Target, a TfoX/Sxy family protein: MSTQKETVEFILEKLGELGRFAVRAMFGEYALYGDGKVVGLICDDQLYVKILPASAELEDICDKDEAYPGSRPHYVVEEVQLSQIPNLSEILINIAKSLPDKKLKKPKPPTRKASAGRRKKSPKKSKHSK

Starting nanobody: QVQLQESGGGLVQAGGSLRLSCATSTHISGNMMVAWFRQAPGKEREFVAVLNLFLDKTDYANSVKNRFTISRDNAKNTVYLQMNSLKPEDTAVYYCAATNLYSITYSEGYFDNWGQGTQVTVSS

Folding the sequences together gives this model.
Amino acid sequence: MSTQKETVEFILEKLGELGRFAVRAMFGEYALYGDGKVVGLICDDQLYVKILPASAELEDICDKDEAYPGSRPHYVVEEVQLSQIPNLSEILINIAKSLPDKKLKKPKPPTRKASAGRRKKSPKKSKHSK
Amino acid sequence: QVQLQESGGGLVQAGGSLRLSCATSTHISGNMMVAWFRQAPGKEREFVAVLNLFLDKTDYANSVKNRFTISRDNAKNTVYLQMNSLKPEDTAVYYCAATNLYSITYSEGYFDNWGQGTQVTVSS
């Protein structure tokens, strides 16, 4: 199964909000990011939206399915529905707002050697567990 | 993770040309964007040019369009920025950056791999 790059481009254009949505390739499919957080997947040329309180209005509009075998269920947004859900981009951004903060990005490169002197403290993970 | 190293900067008279190189530590894949950004003294970093391998196209900031050309040599794992008709306003540190994250815009926040930069100085 795979997703064509043209489908990704089409979905990003339909979502609008230039600069707020991006994708990362994952084994022929894509993770969809909104404001730096994973809000859905694009698999087999279809958009899959995370099921969360912020996306609950999609329950009455979209079918649910696994984006790939063994994944959590998502709302499936068919191509024709991209035009039929005018607030889809707002729903996706609200999903992002409801998720824990995660850095999409690395620190900016140094503009002066001062950043080269900053050591990143490696967080010590307590490890336990199995 | 891709490591990036810029070279080719220097001092040049207005109207002159320079070619910057960005050597990458690994093959540049079709799911990547490789871009040039620049930062002039006292200014914020700004986008210059991008090689968008996701869609096999290039794009440029309006201020450099028709003067700068981005290209690549896959055999050498290198991306180039050819800068022609240079102006004093082009004086900046030029950074190469790369990402596996495709977006319709070229915000620096989407680029997670950066070189250390190379200085370009254009005298009048």
């Amino acid at each position: 199964m795979s997703t064509q790059k043209e489908t990704v481009e089409f979905i990003l254009e339909k979502l609008g909000e230039l600069g707020r949505f991006a994708v990362r390739a994952m084994f022929g499919e894509y993770a969809l990011y909104g404001d730096g957080k994973v809000v859905g997947l694009i698999c087999d040329d279809q958009l899959y939206v995370k099921i969360l309180p912020a996306s609950a209005e999609l329950e009455d509009i979209c079918d649910k399915d696994e984006a790939y075998p063994g994944s959590r269920p998502h709302y499936v947004v068919e191509e024709v529905q991209l035009s039929q859900i005018p607030n889809l981009s707002e729903i996706l951004i609200n999903i992002a707002k409801s998720l824990p903060d995660k850095k999409l990005k690395k620190p900016k490169p140094p503009t002066r050697k001062a950043s080269a002197g900053r050591r990143k403290k490696s967080p010590k993970k307590s490890k336990h567990s199995k | 993770q891709v490591q990036l190293q810029e070279s080719g900067g220097g001092l040049v008279q207005a109207g002159g040309s320079l070619r910057l190189s960005c050597a990458t530590s690994t093959h540049i894949s079709g799911n990547m964007m490789v871009a040039w950004f620049r930062q002039a003294p006292g200014k914020e970093r700004e986008f210059v040019a991008v090689l968008n391998l996701f869609l096999d196209k290039t794009d440029y900031a309006n201020s450099v369009k028709n003067r700068f050309t981005i290209s690549r040599d896959n055999a050498k794992n290198t991306v180039y920025l050819q800068m022609n008709s240079l102006k004093p306003e082009d004086t900046a540190v030029y950074y190469c950056a790369a990402t596996n994250l495709y977006s319709i815009t070229y915000s620096e926040g989407y680029f997670d791999n950066w070189g250390q930069g190379t200085q370009v100085t254009v005298s009048s």

The site spans a target helix (Lys5, Val8, Glu9, Leu12, Glu13), a loop around Gly19 and a strand from Phe21 to Arg24, with Tyr30, Tyr33 and a loop stretch from Leu104 alongside. Below, residues belong to the binder unless identified as the target's, and numbering is sequential rather than by an antibody scheme. Structures and outcomes are computed, not measured: each comparison reflects how a prediction rates the variant's interface.

## Trial 1

Problem: In CDR3, Tyr110 touches target Ala22 and hydrogen-bonds to the target's Gly19 backbone, while Asp112 forms a salt bridge with target Arg24. How does Y110S/D112E fare?

Solution: It scores about level with the start, which remains the current lead. Glu112 keeps the salt bridge, but Ser110 loses steady contact, suggesting that the tyrosine's hydrogen bond is dispensable.

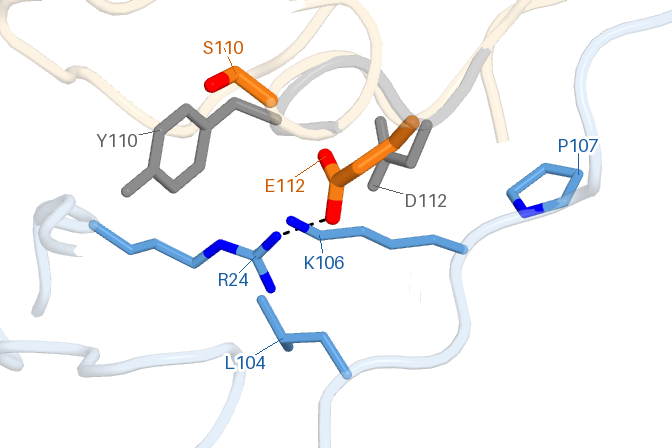
Y110S/D112E near target Arg24 and Lys106, with the old binder overlaid on the new pose, old side chains gray, new ones orange and target residues blue. These views use one predicted model apiece and draw its polar contacts as dashes; only those that persist from model to model count as bonds in the text.

## Trial 2

Problem: Phe54 in CDR2 rests against target Lys5, Val8, Val23 and Tyr30. What does F54L do?

Solution: It scores far below the current lead. Leu54 keeps a backbone hydrogen bond to target Lys5 but packs only against target Tyr30. Leucine probably cannot cover this largely hydrophobic patch as a broad ring does.

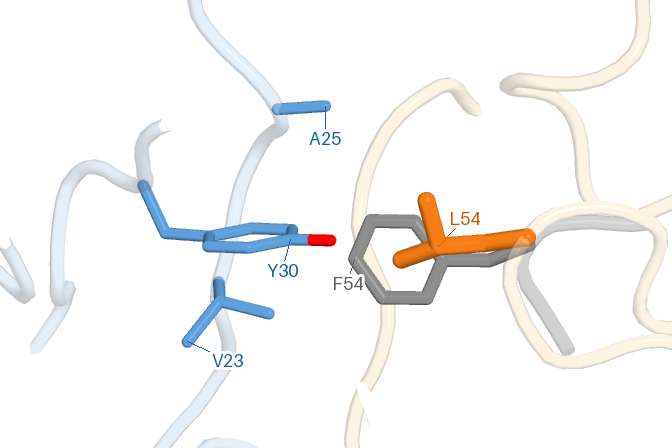
F54L near target Val23, Ala25 and Tyr30, with the old binder overlaid on the new pose.

## Trial 3

Problem: Tyr110 meets target Gly19 and Ala22. What happens when Y110F removes its hydroxyl?

Solution: The variant scores above the start and becomes the current lead. Phe110 gives up the hydrogen bond and lies along target Gly19 through Ala22. A nonpolar side chain may settle here more easily, having no hydroxyl to pull away from water.

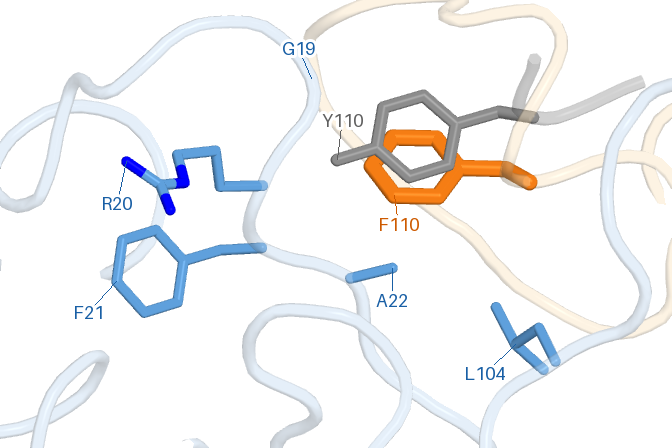
Y110F beside target Gly19 through Ala22.

## Trial 4

Problem: Ser103 in CDR3 touches target Ala22 and hydrogen-bonds to the backbone of target Phe21. What follows from S103P?

Solution: It scores far below the current lead, and no reliable pose emerges. Proline lacks both a hydroxyl and a backbone NH, so it probably disrupts pairing with the target strand.

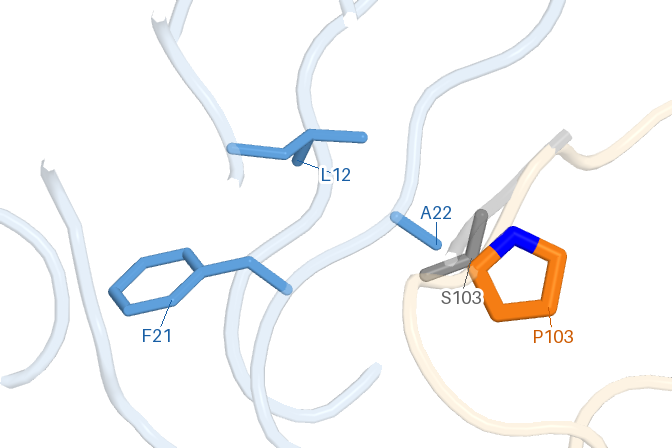
S103P near target Leu12, Phe21 and Ala22.

## Trial 5

Problem: Phe54 now contacts target Lys5 and Tyr30, and Ser107 in CDR3 touches target Gly19. How does F54L/S107G compare?

Solution: The pair scores far below the current lead. Leu54 loses target Tyr30, and Gly107 has no lasting contact. Given trial 2, losing the ring could be explanation enough.

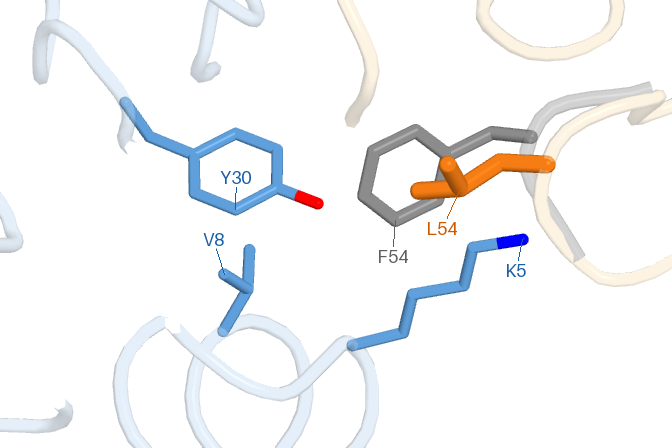
F54L near target Lys5, Val8 and Tyr30.

## Trial 6

Problem: Phe110 lies along target Gly19 through Ala22. Where does F110I land?

Solution: It roughly ties with the current lead, which keeps Phe110. Ile110 makes no consistent contact in the shifted pose, so the contacts do not explain the tie, but a ring appears unnecessary here.

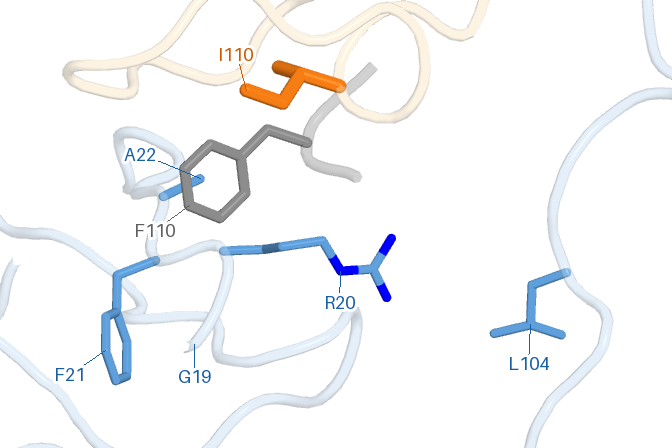
F110I beside target Gly19 through Ala22.

## Trial 7

Problem: Ser103 bonds to the target's Phe21 backbone, and Phe110 covers the same stretch. What does S103L/F110S do?

Solution: It scores far below the current lead, with no dependable pose. Leucine may crowd the strand where serine offers a small hydrogen-bonding group, although the second mutation may share the cost.

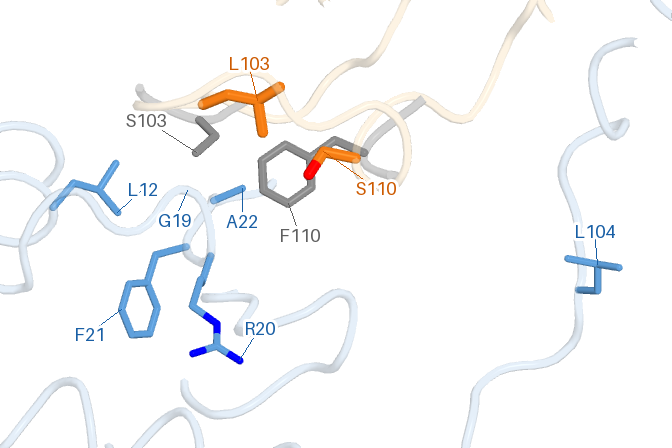
S103L/F110S near target Leu12 and Gly19 through Ala22.

## Trial 8

Problem: Leu101 in CDR3 nestles among target Ala22, Arg24 and Tyr33. How does L101W fare?

Solution: The result is far below the current lead. Trp101 reaches target Val23, Arg24 and Tyr33, but the binder moves and Thr105 loses its hydrogen bond to target Gly19. The indole is probably too bulky for this spot.

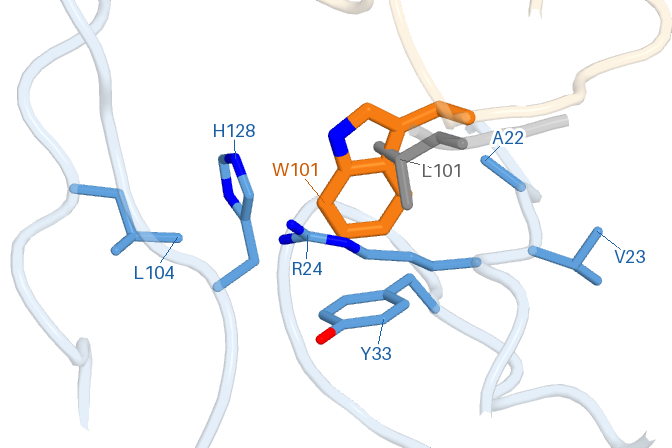
L101W among target Ala22, Val23, Arg24 and Tyr33.

## Trial 9

Problem: With Phe110 against target Gly19 through Ala22, what does F110S do alone?

Solution: It scores below the current lead. The Ser110 backbone bonds to target Lys106 in an altered pose, and Ser103 loses its bond to target Phe21. Since isoleucine matches phenylalanine while serine and tyrosine trail it, position 110 seems to favor nonpolar side chains.

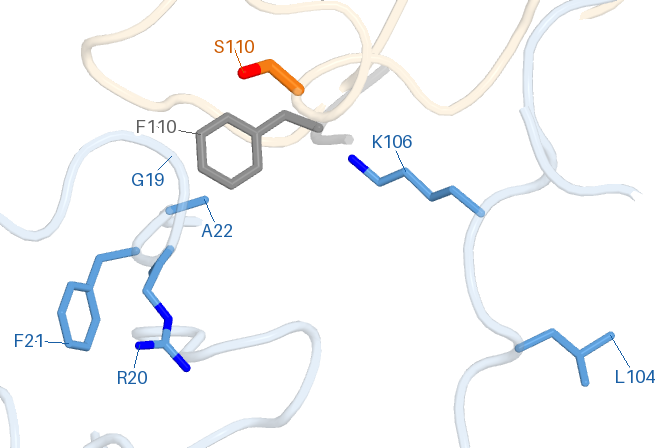
F110S near target Gly19 through Ala22 and Lys106.

## Trial 10

Problem: Phe54 meets target Lys5 and Tyr30, and Phe110 meets target Gly19 through Ala22. What comes of F54Y/F110W?

Solution: This pair scores far below the current lead. Trp110 keeps the same partners, whereas Tyr54 loses both packing and the backbone hydrogen bond with target Lys5. That points toward position 54, though neither mutation is tested alone.

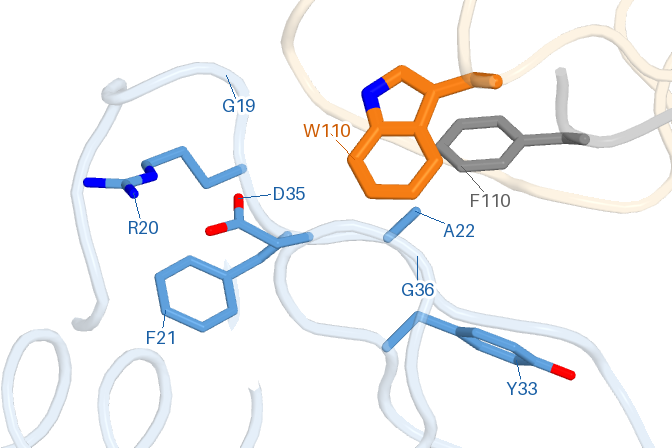
F110W near target Gly19 through Ala22 and Tyr33.

## Trial 11

Problem: Ile104 in CDR3 leans on Leu12 and Glu13 of the target helix. How does I104S compare?

Solution: It falls below the current lead. Ser104 has no stable contact, probably because it is too short and polar to cover target Leu12.

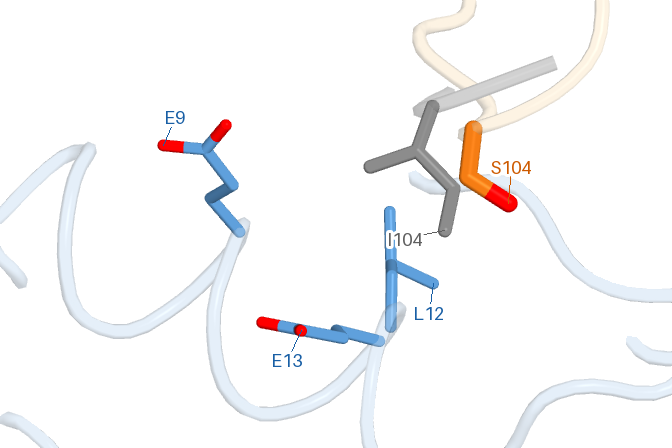
I104S beside target Glu9, Leu12 and Glu13.

## Trial 12

Problem: Tyr102 in CDR3 touches target Val8, Leu12 and Val23, pairing backbone to backbone with the last. Asp112 now has no steady partner. What does Y102I/D112W do?

Solution: It scores above the current lead and replaces it. Ile102 keeps the bond and packing with target Val23, while Trp112 reaches target Leu104. Beta-branched isoleucine may suit strand pairing, and tryptophan adds hydrophobic contact, but this trial cannot separate their effects.

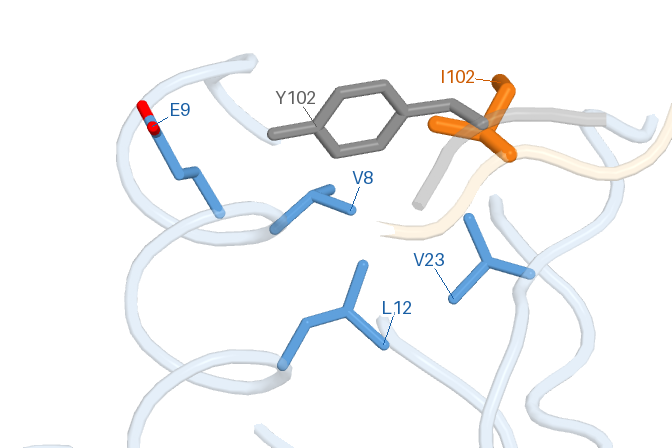
Y102I near target Val8, Leu12 and Val23.

## Trial 13

Problem: Lys57 in CDR2 forms a salt bridge with target Glu9, and Ile102 pairs with target Val23. Where does K57R/I102Y land?

Solution: It lands far below the current lead. Arg57 preserves the salt bridge, and Tyr102 regains target Val8 and Leu12, while Leu55 loses target Glu9. The larger tyrosine may displace its neighbors along the helix, so touching more residues need not mean fitting better.

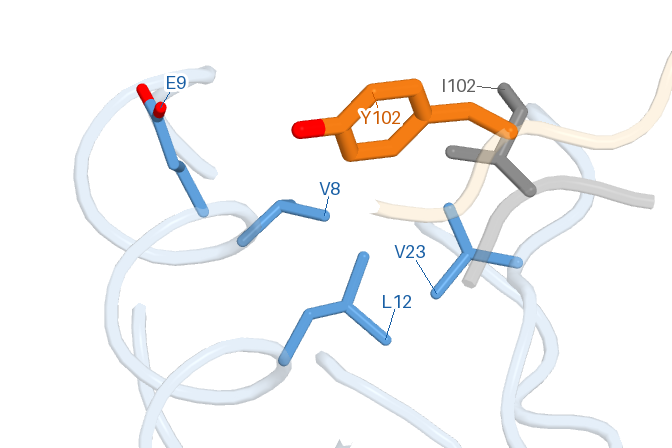
I102Y near target Val8, Glu9, Leu12 and Val23.

## Trial 14

Problem: Asn31 in CDR1 touches target Ala25, Leu55 and Lys57 in CDR2 meet target Glu9, and Ser107 lacks a regular partner. How does N31F/L55F/K57R/S107R fare?

Solution: It scores above the current lead, and all four mutations carry forward. Phe55 spreads across target Lys5, Val8, Glu9 and Leu12, and Arg57 keeps the salt bridge. Arg107 bonds to the target's Gly19 backbone despite the like charge of target Arg20 nearby, while Phe31 makes no steady contact. Broader helix coverage and the new bond may help, but no mutation is isolated.

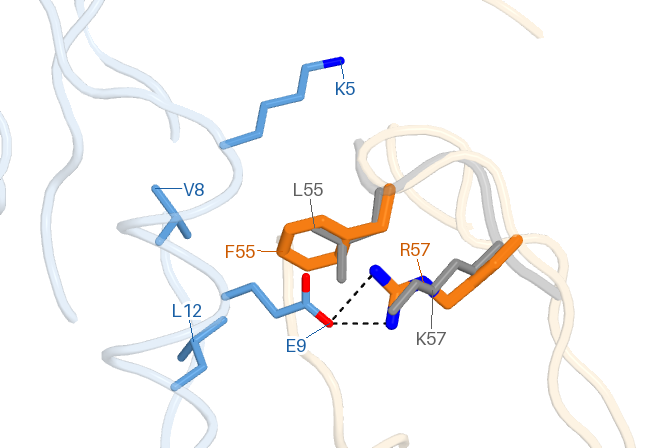
L55F/K57R beside target Lys5, Val8, Glu9 and Leu12.

## Trial 15

Problem: Ile104 still rests on target Leu12 and Glu13. What follows from I104R?

Solution: The variant scores below the current lead, even though Arg104 forms salt bridges with target Glu9 and Glu13 and still touches target Leu12. Together with I104S, this suggests that compact hydrophobic packing matters more here than charge pairing.

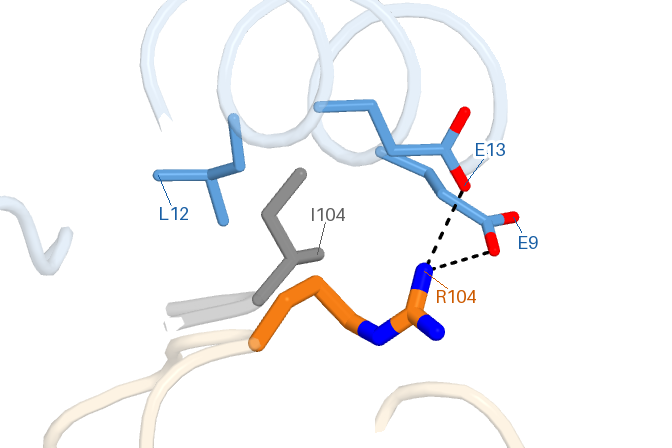
I104R beside target Glu9, Leu12 and Glu13.

## Trial 16

Problem: Phe55 spans the target helix from Lys5 to Leu12, and Trp112 contacts target Arg24 and Leu104. What does F55L/W112D do?

Solution: It scores about even with the current lead, which stays. Leu55 touches only target Glu9, and Asp112 has no lasting contact. Neither ring seems essential, hinting that other mutations contribute to the gains in trials 12 and 14.

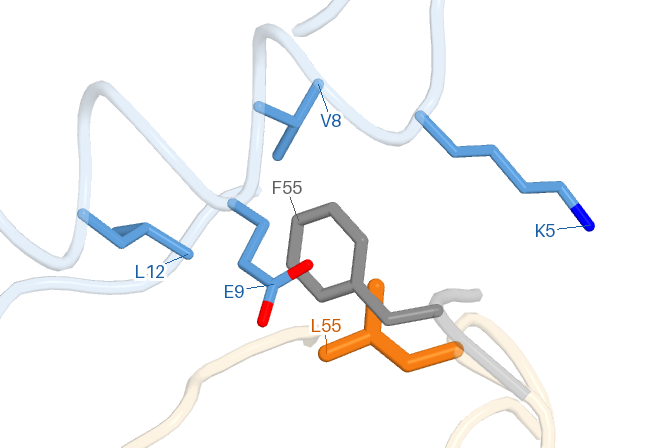
F55L beside target Lys5, Val8, Glu9 and Leu12.

## Trial 17

Problem: Phe55 lies against target Lys5, Val8, Glu9 and Leu12. How does F55Y compare?

Solution: The two score about the same, and Phe55 is kept. Tyr55 hydrogen-bonds to the backbone of target Lys5 and Glu9 but leaves target Val8 and Leu12, plausibly an even trade.

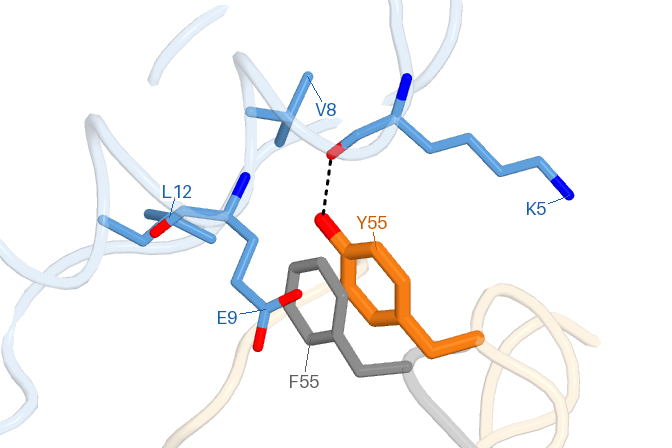
F55Y beside target Lys5, Val8, Glu9 and Leu12.

## What this target wants

The best design comes from trial 14, carries N31F/L55F/K57R/Y102I/S107R/Y110F/D112W, and scores far above the start with a confidently predicted interface.

Final nanobody: QVQLQESGGGLVQAGGSLRLSCATSTHISGFMMVAWFRQAPGKEREFVAVLNLFFDRTDYANSVKNRFTISRDNAKNTVYLQMNSLKPEDTAVYYCAATNLISITYREGFFWNWGQGTQVTVSS

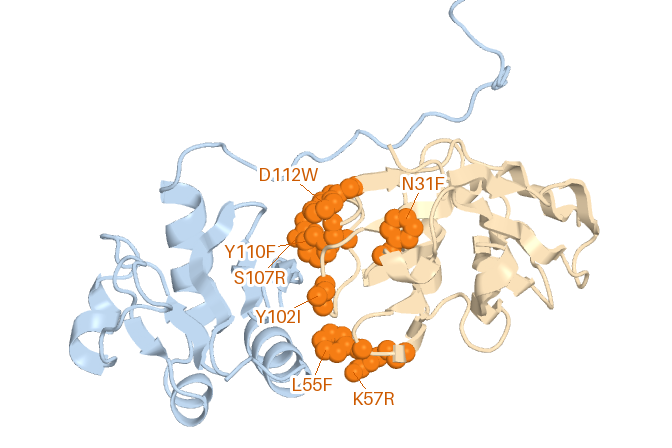
The final complex, with the target pale blue, the binder pale orange and side chains that differ from the start as orange spheres.

The predictions favor a CDR3 fitted closely to the target strand, with moderately sized Leu101, small hydrogen-bonding Ser103, and probably isoleucine over tyrosine at 102, though that swap is never tested alone. Against the target helix, they favor hydrophobic Ile104 and the plain ring of Phe54, with a positive residue at 57 retained opposite target Glu9. Position 110 does best with nonpolar phenylalanine or isoleucine, while 55 and 112 appear more forgiving.

The predictions argue against proline and probably bulk at 103, tryptophan at 101, leucine and possibly tyrosine at 54, serine at 110, and polar or charged residues at 104, even when they add salt bridges.